Mutating a nanobody against a DUF433 domain-containing protein

The target was a DUF433 domain-containing protein from the Bacteroidota/Chlorobiota group.

Target sequence: MLTLSVVTPEKKKQIGLTDMNEWQKRITINPDQCGGRPCIRGLRIRVIDILDLLAAGLNQDEILDELPDLEKEDILAALKYASKKLDHPVIAA

Starting nanobody, numbered sequentially rather than by an antibody scheme: QVQLVESGGGLVQAGGSLRLSCAASGSIFPGSLAGWYRQAPGKQRELVATISKKGRTNYADSVKGRFTISRDNAKNTVYLQMNSLKPEDTAVYYCRHFDRAGGYLAFYWGQGTQVTVSS

Co-folded model of the target and the binder:
Amino acid sequence: MLTLSVVTPEKKKQIGLTDMNEWQKRITINPDQCGGRPCIRGLRIRVIDILDLLAAGLNQDEILDELPDLEKEDILAALKYASKKLDHPVIAA
Amino acid sequence: QVQLVESGGGLVQAGGSLRLSCAASGSIFPGSLAGWYRQAPGKQRELVATISKKGRTNYADSVKGRFTISRDNAKNTVYLQMNSLKPEDTAVYYCRHFDRAGGYLAFYWGQGTQVTVSS
């Protein structure tokens, strides 16, 4: 017996892809905000601002003190977004 | 225009103390996040200490218990009290401020002050 669609896209989301995509909901790209750069939940906080703070040696608690509109999950989302954007070949081979 | 002016560096014998100051001009930093970094000859610049808007402090392991960062927001000045200095602390020390005026994060460096610890 052949079934055409045993696993639907919604079922794949429920199994684990919704958990894997929660960080994506925190990233907003609006051409009228932040110069169209990726930002956090429509705030005037760019993903690169968070990365630059981390690269400056600041821990999460210090970043949250400075940017009180952020949540801990936003910092993780910024890291995940950057990781996914770099997951591609730079040199064509 | 933002300017950060470090002072308080100099030559000191091992075991001695120095207090660095970083004065910000123009009242542009109303208690925003600040930090001290250092760069020894031939080495990369490294974080030494930070103080957050809420007064949370953090220190590099190499200076914990010996250095204390503090601030006086009325004077727009951040301090680094350096006690029990070691020759390994010899470096140019830079203060750094983080500013959100105008809606973007901007980072500012001072010009640096030399600290030399003789054995």

All structures and effects reported here were computed predictions, not measurements.

1. Were the binder to take on T50S, S52K and L105F, the predicted result would be a large loss of binding relative to the start, the first parent sequence. In CDR2, T50 and S52 had hydrogen-bonded to target E62 and D65, while CDR3's L105 lay against target D49 and L53. The mutant could not be placed reliably, so crowding by the larger lysine and phenylalanine was only a possibility.

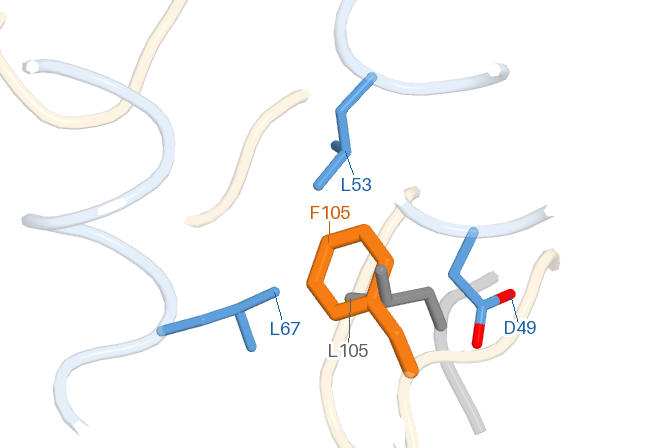
L105F near target D49, L53 and L67, with the old side chain gray, the new one orange and target residues blue. Dashes in these pictures mark polar contacts in a single prediction; a bond that most other predictions lack is treated as absent in the text.

2. The S32H, L33P, F107W mutant was a weaker predicted binder than the parent sequence. S32 had only grazed target E66, and F107 had rested on target D52 and L53. CDR1's L33 had packed against target L58 and E66, bonding to E66 through its backbone. Proline lacks a backbone NH and might have broken that bond, although no dependable pose emerged.

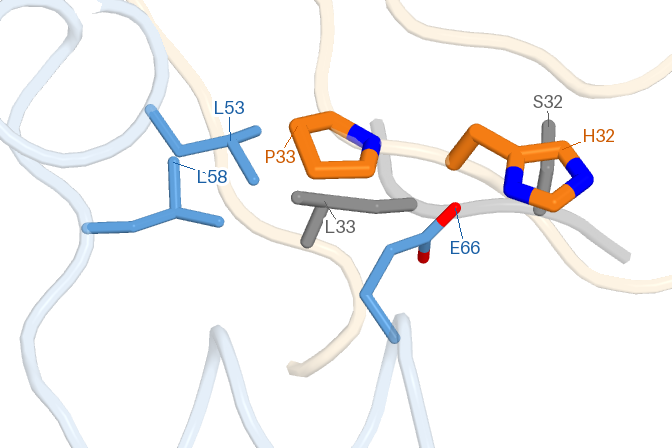
L33P and S32H near target L53, L58 and E66.

3. Carrying R100L, G102N and L105Y in CDR3, the binder formed a weaker predicted interaction than the parent sequence did. R100 had leaned on target L67, and G102's backbone had bonded to target R44. Tyrosine may have been too bulky for L105's place beside target L53, but the mutant's placement was uncertain.

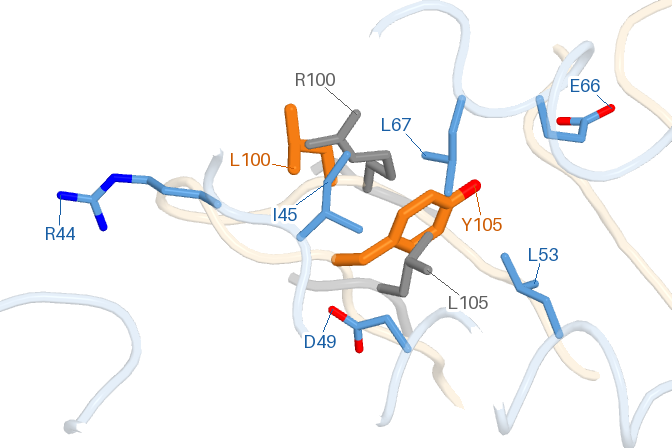
L105Y and R100L near target R44, I45, D49, L53, E66 and L67.

4. With F98L alone, the binder was expected to bind less strongly. This CDR3 ring had packed against target A56, on a helix. The smaller leucine perhaps left a gap in this arrangement, though there was no trustworthy pose to confirm it.

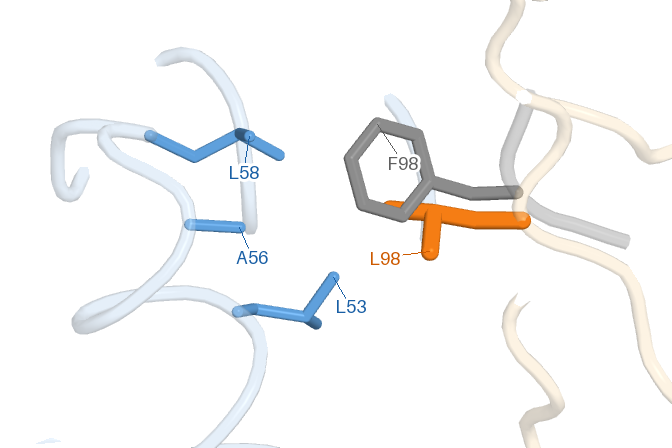
F98L near target L53, A56 and L58.

5. The predicted binding call for S32Y, G102I and F107Y was a large loss. The mutations enlarged a peripheral serine, replaced the flexible glycine bonded to target R44, and added a hydroxyl to the ring over target D52 and L53. With the binding mode unresolved, none could be singled out.

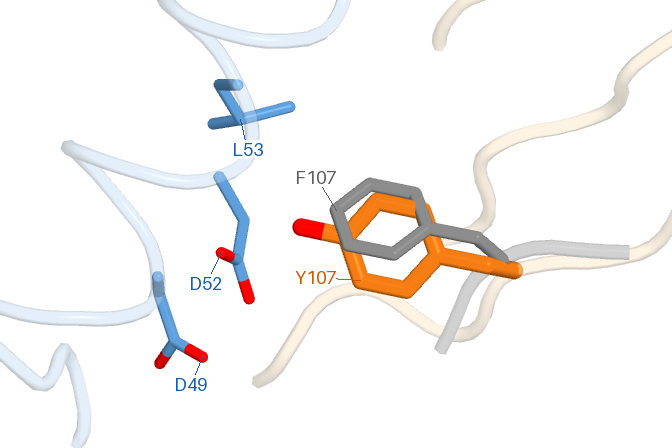
F107Y, laid onto the parent's pose, near target D49, D52 and L53.

6. For the S32H, R100Y, F107W mutant, the modelled interface bound better, and this became the parent sequence. Where R100 had packed only on target L67, Y100 spread across target I45, L67, P68 and D69 and hydrogen-bonded to D69. W107 kept the old ring's packing and added a hydrogen bond to target D49, while H32 gained one to target E66. The pose shifted: binder Y37 lost its bond to target A56, K54 gained a salt bridge to target D65, and F98 now met target L53, E66 and L67. Rings that both pack and donate hydrogen bonds plausibly suited this mixed nonpolar and acidic surface. Mutant 2 had shared S32H and F107W, which implicated Y100's presence, P33's absence, or both.

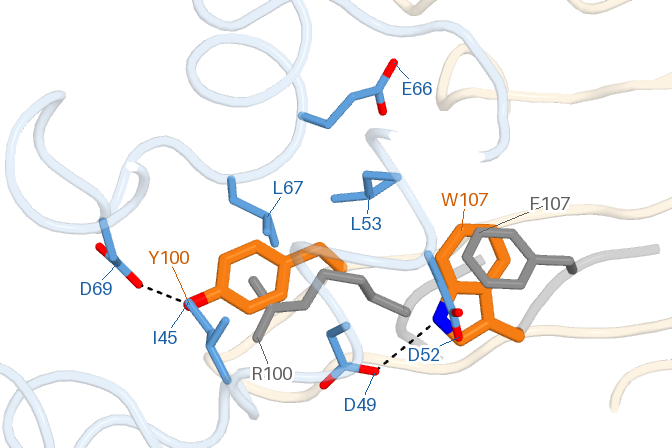
R100Y and F107W near target I45, D49, D52, L53, E66, L67 and D69.

7. Were the binder to take on K53E, R96E and Y100K, predicted binding would fall sharply. K53 had lain against target E66, and R96 had brushed target D52, so both glutamates risked charge repulsion. Lysine also gave up Y100's broad ring. These remained inferences, since no reliable complex was obtained.

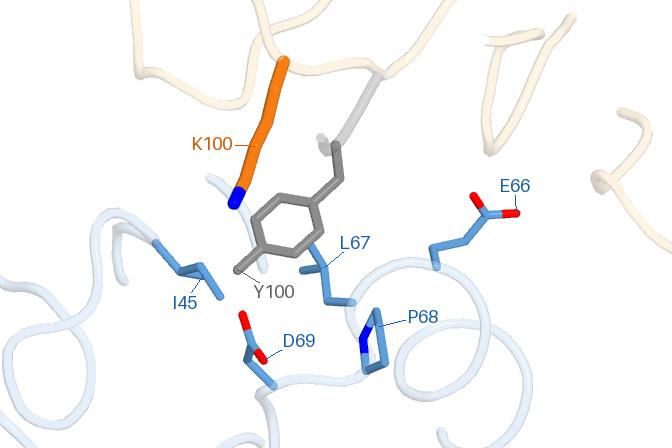
Y100K, laid onto the parent's pose, near target I45, E66, L67, P68 and D69.

8. The F98L mutant of the current parent sequence was a stronger predicted binder, and was carried forward. L98 kept only target L67 from the ring's contacts, but G103's backbone gained bonds to target R44 and D69, and R56 bonded to the backbone of target G57. A smaller residue may have let the loops settle in the shifted pose. The same mutation had hurt in mutant 4, so its effect depended on its surroundings.

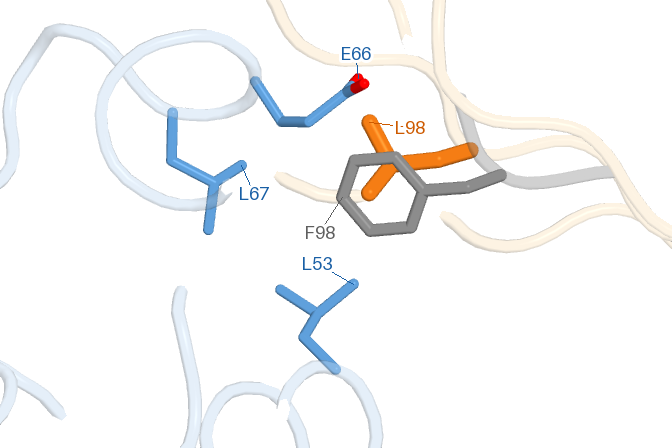
F98L near target L53, E66 and L67.

9. Carrying H32G, T57K and W107F, the binder formed a weaker modelled interaction than the parent sequence did. Position 32 only skimmed target E66 before and after, and position 57 made no lasting contact. F107 still packed on target L53 but, lacking tryptophan's NH, could not hydrogen-bond to target D49. That was the clearest candidate for the loss.

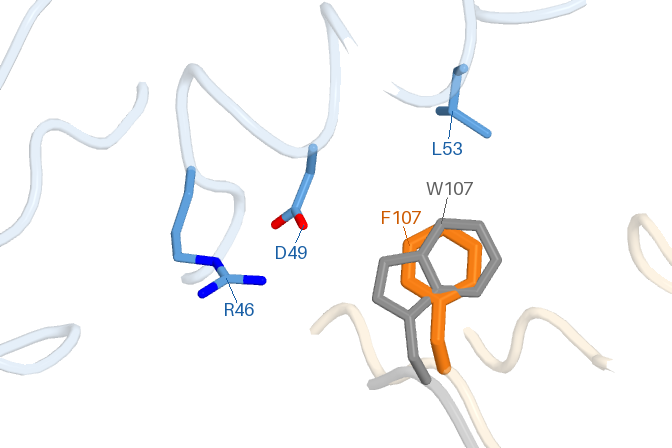
W107F near target R46, D49 and L53.

10. With L98F, Y100G and W107Y, the binder was expected to bind far less strongly. The mutations undid the favorable leucine, removed the ring spanning target I45 and L67 to D69, and altered the hydrogen-bond donor facing target D49. Each could have contributed, and the mutant's position was left uncertain.

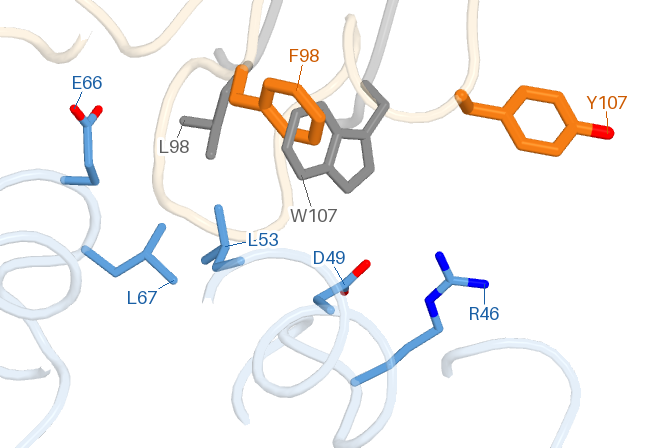
W107Y and L98F, laid onto the parent's pose, near target R46, D49, L53, E66 and L67.

11. The predicted binding call for S52P, K53N and K54R was little change, so the parent sequence stayed. P52, like serine, hardly reached the target. N53 kept the backbone bond to target E66 but lost lysine's other contacts, and R54 packed on target D65 without the salt bridge. New bonds from R56 to target E62 and from N58 to target G57 may have compensated.

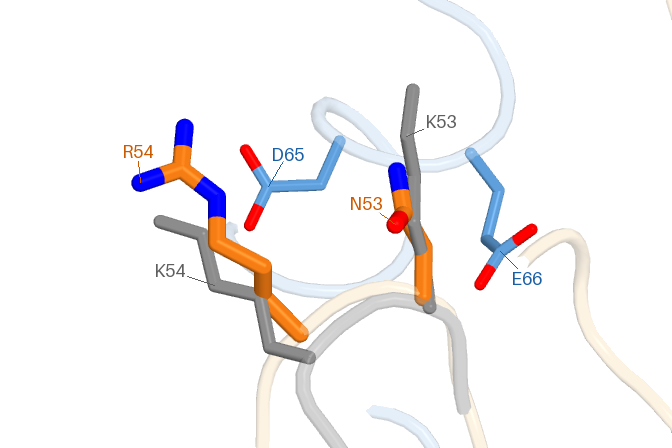
K53N and K54R near target D65 and E66.

12. For the K54N, N58H, Y100V mutant, the modelled interface bound far worse. N54 lost the salt bridge to target D65, and H58 traded a bond to the backbone of target A56 for packing on G57. V100, short and nonpolar, kept only target L67 from tyrosine's contacts. Because mutant 11 had tolerated losing the salt bridge, the missing tyrosine seemed a likelier cause.

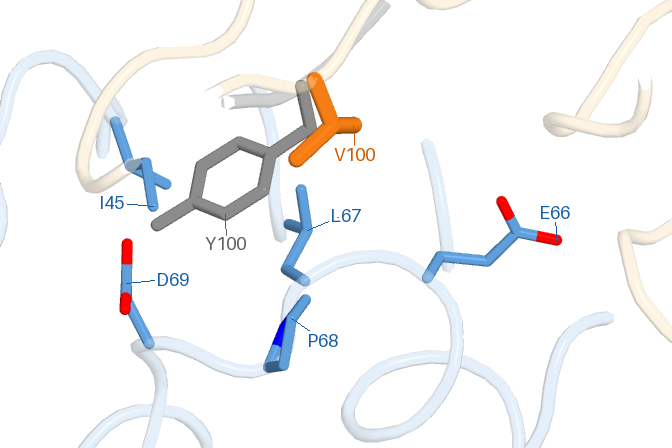
Y100V near target I45, E66, L67, P68 and D69.

13. Were the binder to take on R56L, L98I and G103H, the predicted result would be a loss of binding. L56 still packed on target E62 but could make neither arginine's salt bridge there nor its bond to target G57. I98 lost target L67. H103 kept the backbone bond to target R44, packed on target L43 and bonded to D69, apparently without offsetting those losses.

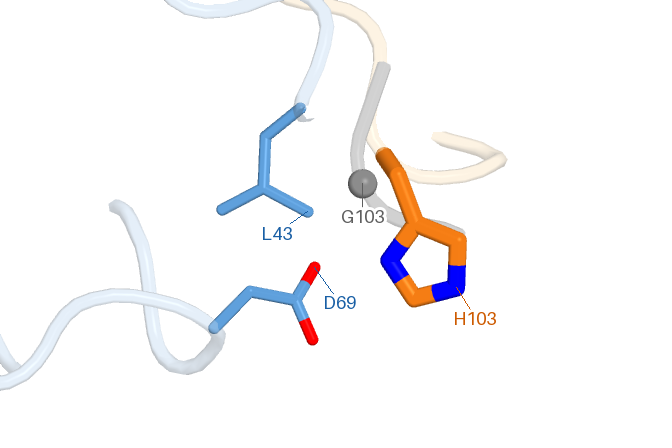
G103H near target L43 and D69.

14. The L33I, G103A, W107F mutant was a far weaker predicted binder than the parent sequence. I33 preserved leucine's contacts with target L58 and E66. However, A103 lost the backbone bonds to target R44 and D69, F107 lost the bond to target D49, and L98 slipped off target L67. Together these suggested a loosened CDR3.

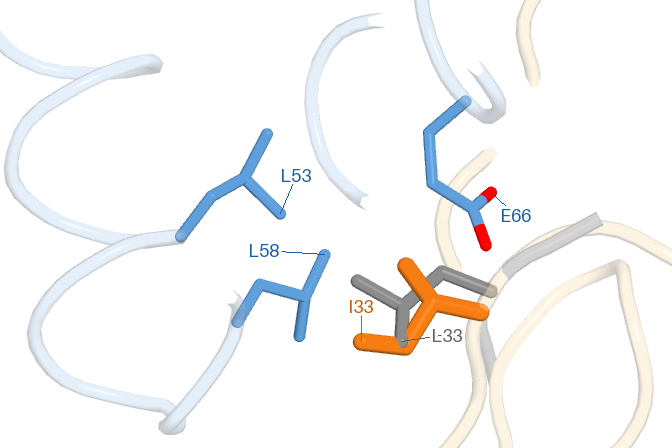
L33I near target L53, L58 and E66.

15. Carrying K53N, Y100H and W107E, the binder formed a much weaker predicted interaction, with no dependable pose. K53N had been tolerated within mutant 11, which pointed toward the other mutations. Histidine was shorter than the tyrosine that reached target D69, and glutamate put a negative charge where tryptophan had bonded to target D49.

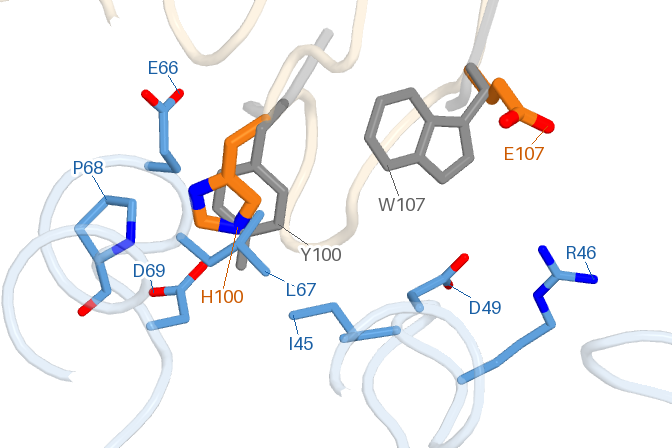
Y100H and W107E, laid onto the parent's pose, near target I45, R46, D49, E66, L67, P68 and D69.

16. With S52T, Y104E and A106T, the binder was expected to bind more strongly, and this became the parent sequence. T52, with its extra methyl group, packed on target L58, whereas serine had only brushed target E62 and E66. E104 lay against target R44 as tyrosine had, now with a complementary charge, though no salt bridge appeared. Position 106 stayed out of steady contact, and G103 lost its bond to target D69. The contacts did not clearly explain the gain.

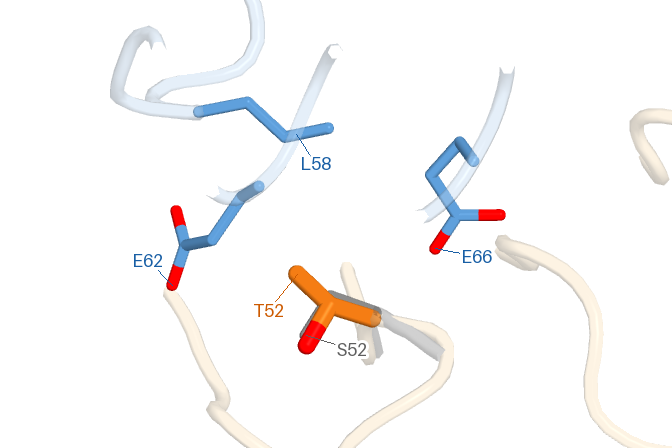
S52T near target L58, E62 and E66.

17. The predicted binding call for T52A, D99Y and E104I was essentially no change, and the parent sequence was kept. A52 lost target L58, position 99 remained without steady contact, and I104 still packed on target R44, while L98 picked up target L53. Neither the threonine nor the negative charge at 104 therefore seemed essential.

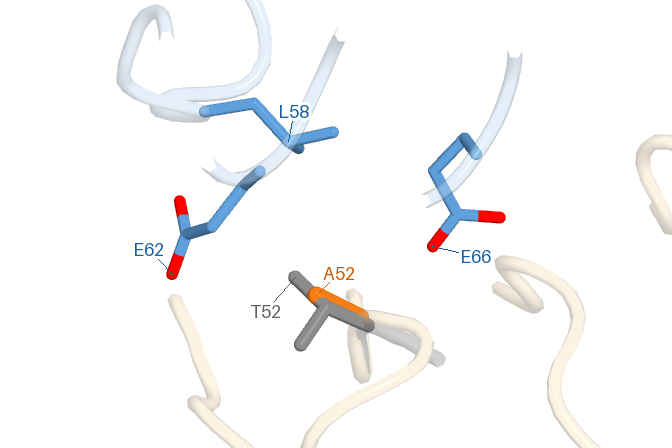
T52A near target L58, E62 and E66.

The best design was mutant 16, which carried S32H, S52T, F98L, R100Y, Y104E, A106T and F107W. It had a confidently modelled interface and was predicted to bind far better than the start.

Final sequence: QVQLVESGGGLVQAGGSLRLSCAASGSIFPGHLAGWYRQAPGKQRELVATITKKGRTNYADSVKGRFTISRDNAKNTVYLQMNSLKPEDTAVYYCRHLDYAGGELTWYWGQGTQVTVSS

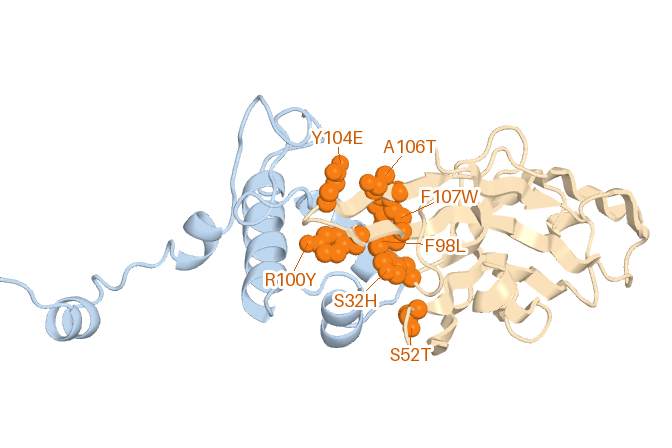
The final complex, with the target pale blue, the binder pale orange and side chains that differ from the start as orange spheres.

The predictions favored a CDR3 that combined packing with hydrogen bonds to the target's acidic residues: tyrosine at 100, covering target I45, L67 and P68 and bonding to D69, and tryptophan at 107, covering target L53 and bonding to D49. Leucine was preferred to phenylalanine at 98 only once these rings and H32 were in place. The backbones of binder 103 and 105 held target R44, while aliphatic L105 and L33 packed on target L67 and L58, respectively. In CDR2, basic R56 and K54 paired with target E62 and D65, although K54's salt bridge appeared dispensable. Binder positions 52 and 104 accepted varied side chains.

The predictions argued against replacing Y100 or W107, enlarging L105 to an aromatic, putting proline at 33, removing R56's charge, or facing target D49 and E66 with acidic side chains. Because these mutations were all tried in combinations, each warning remained an inference.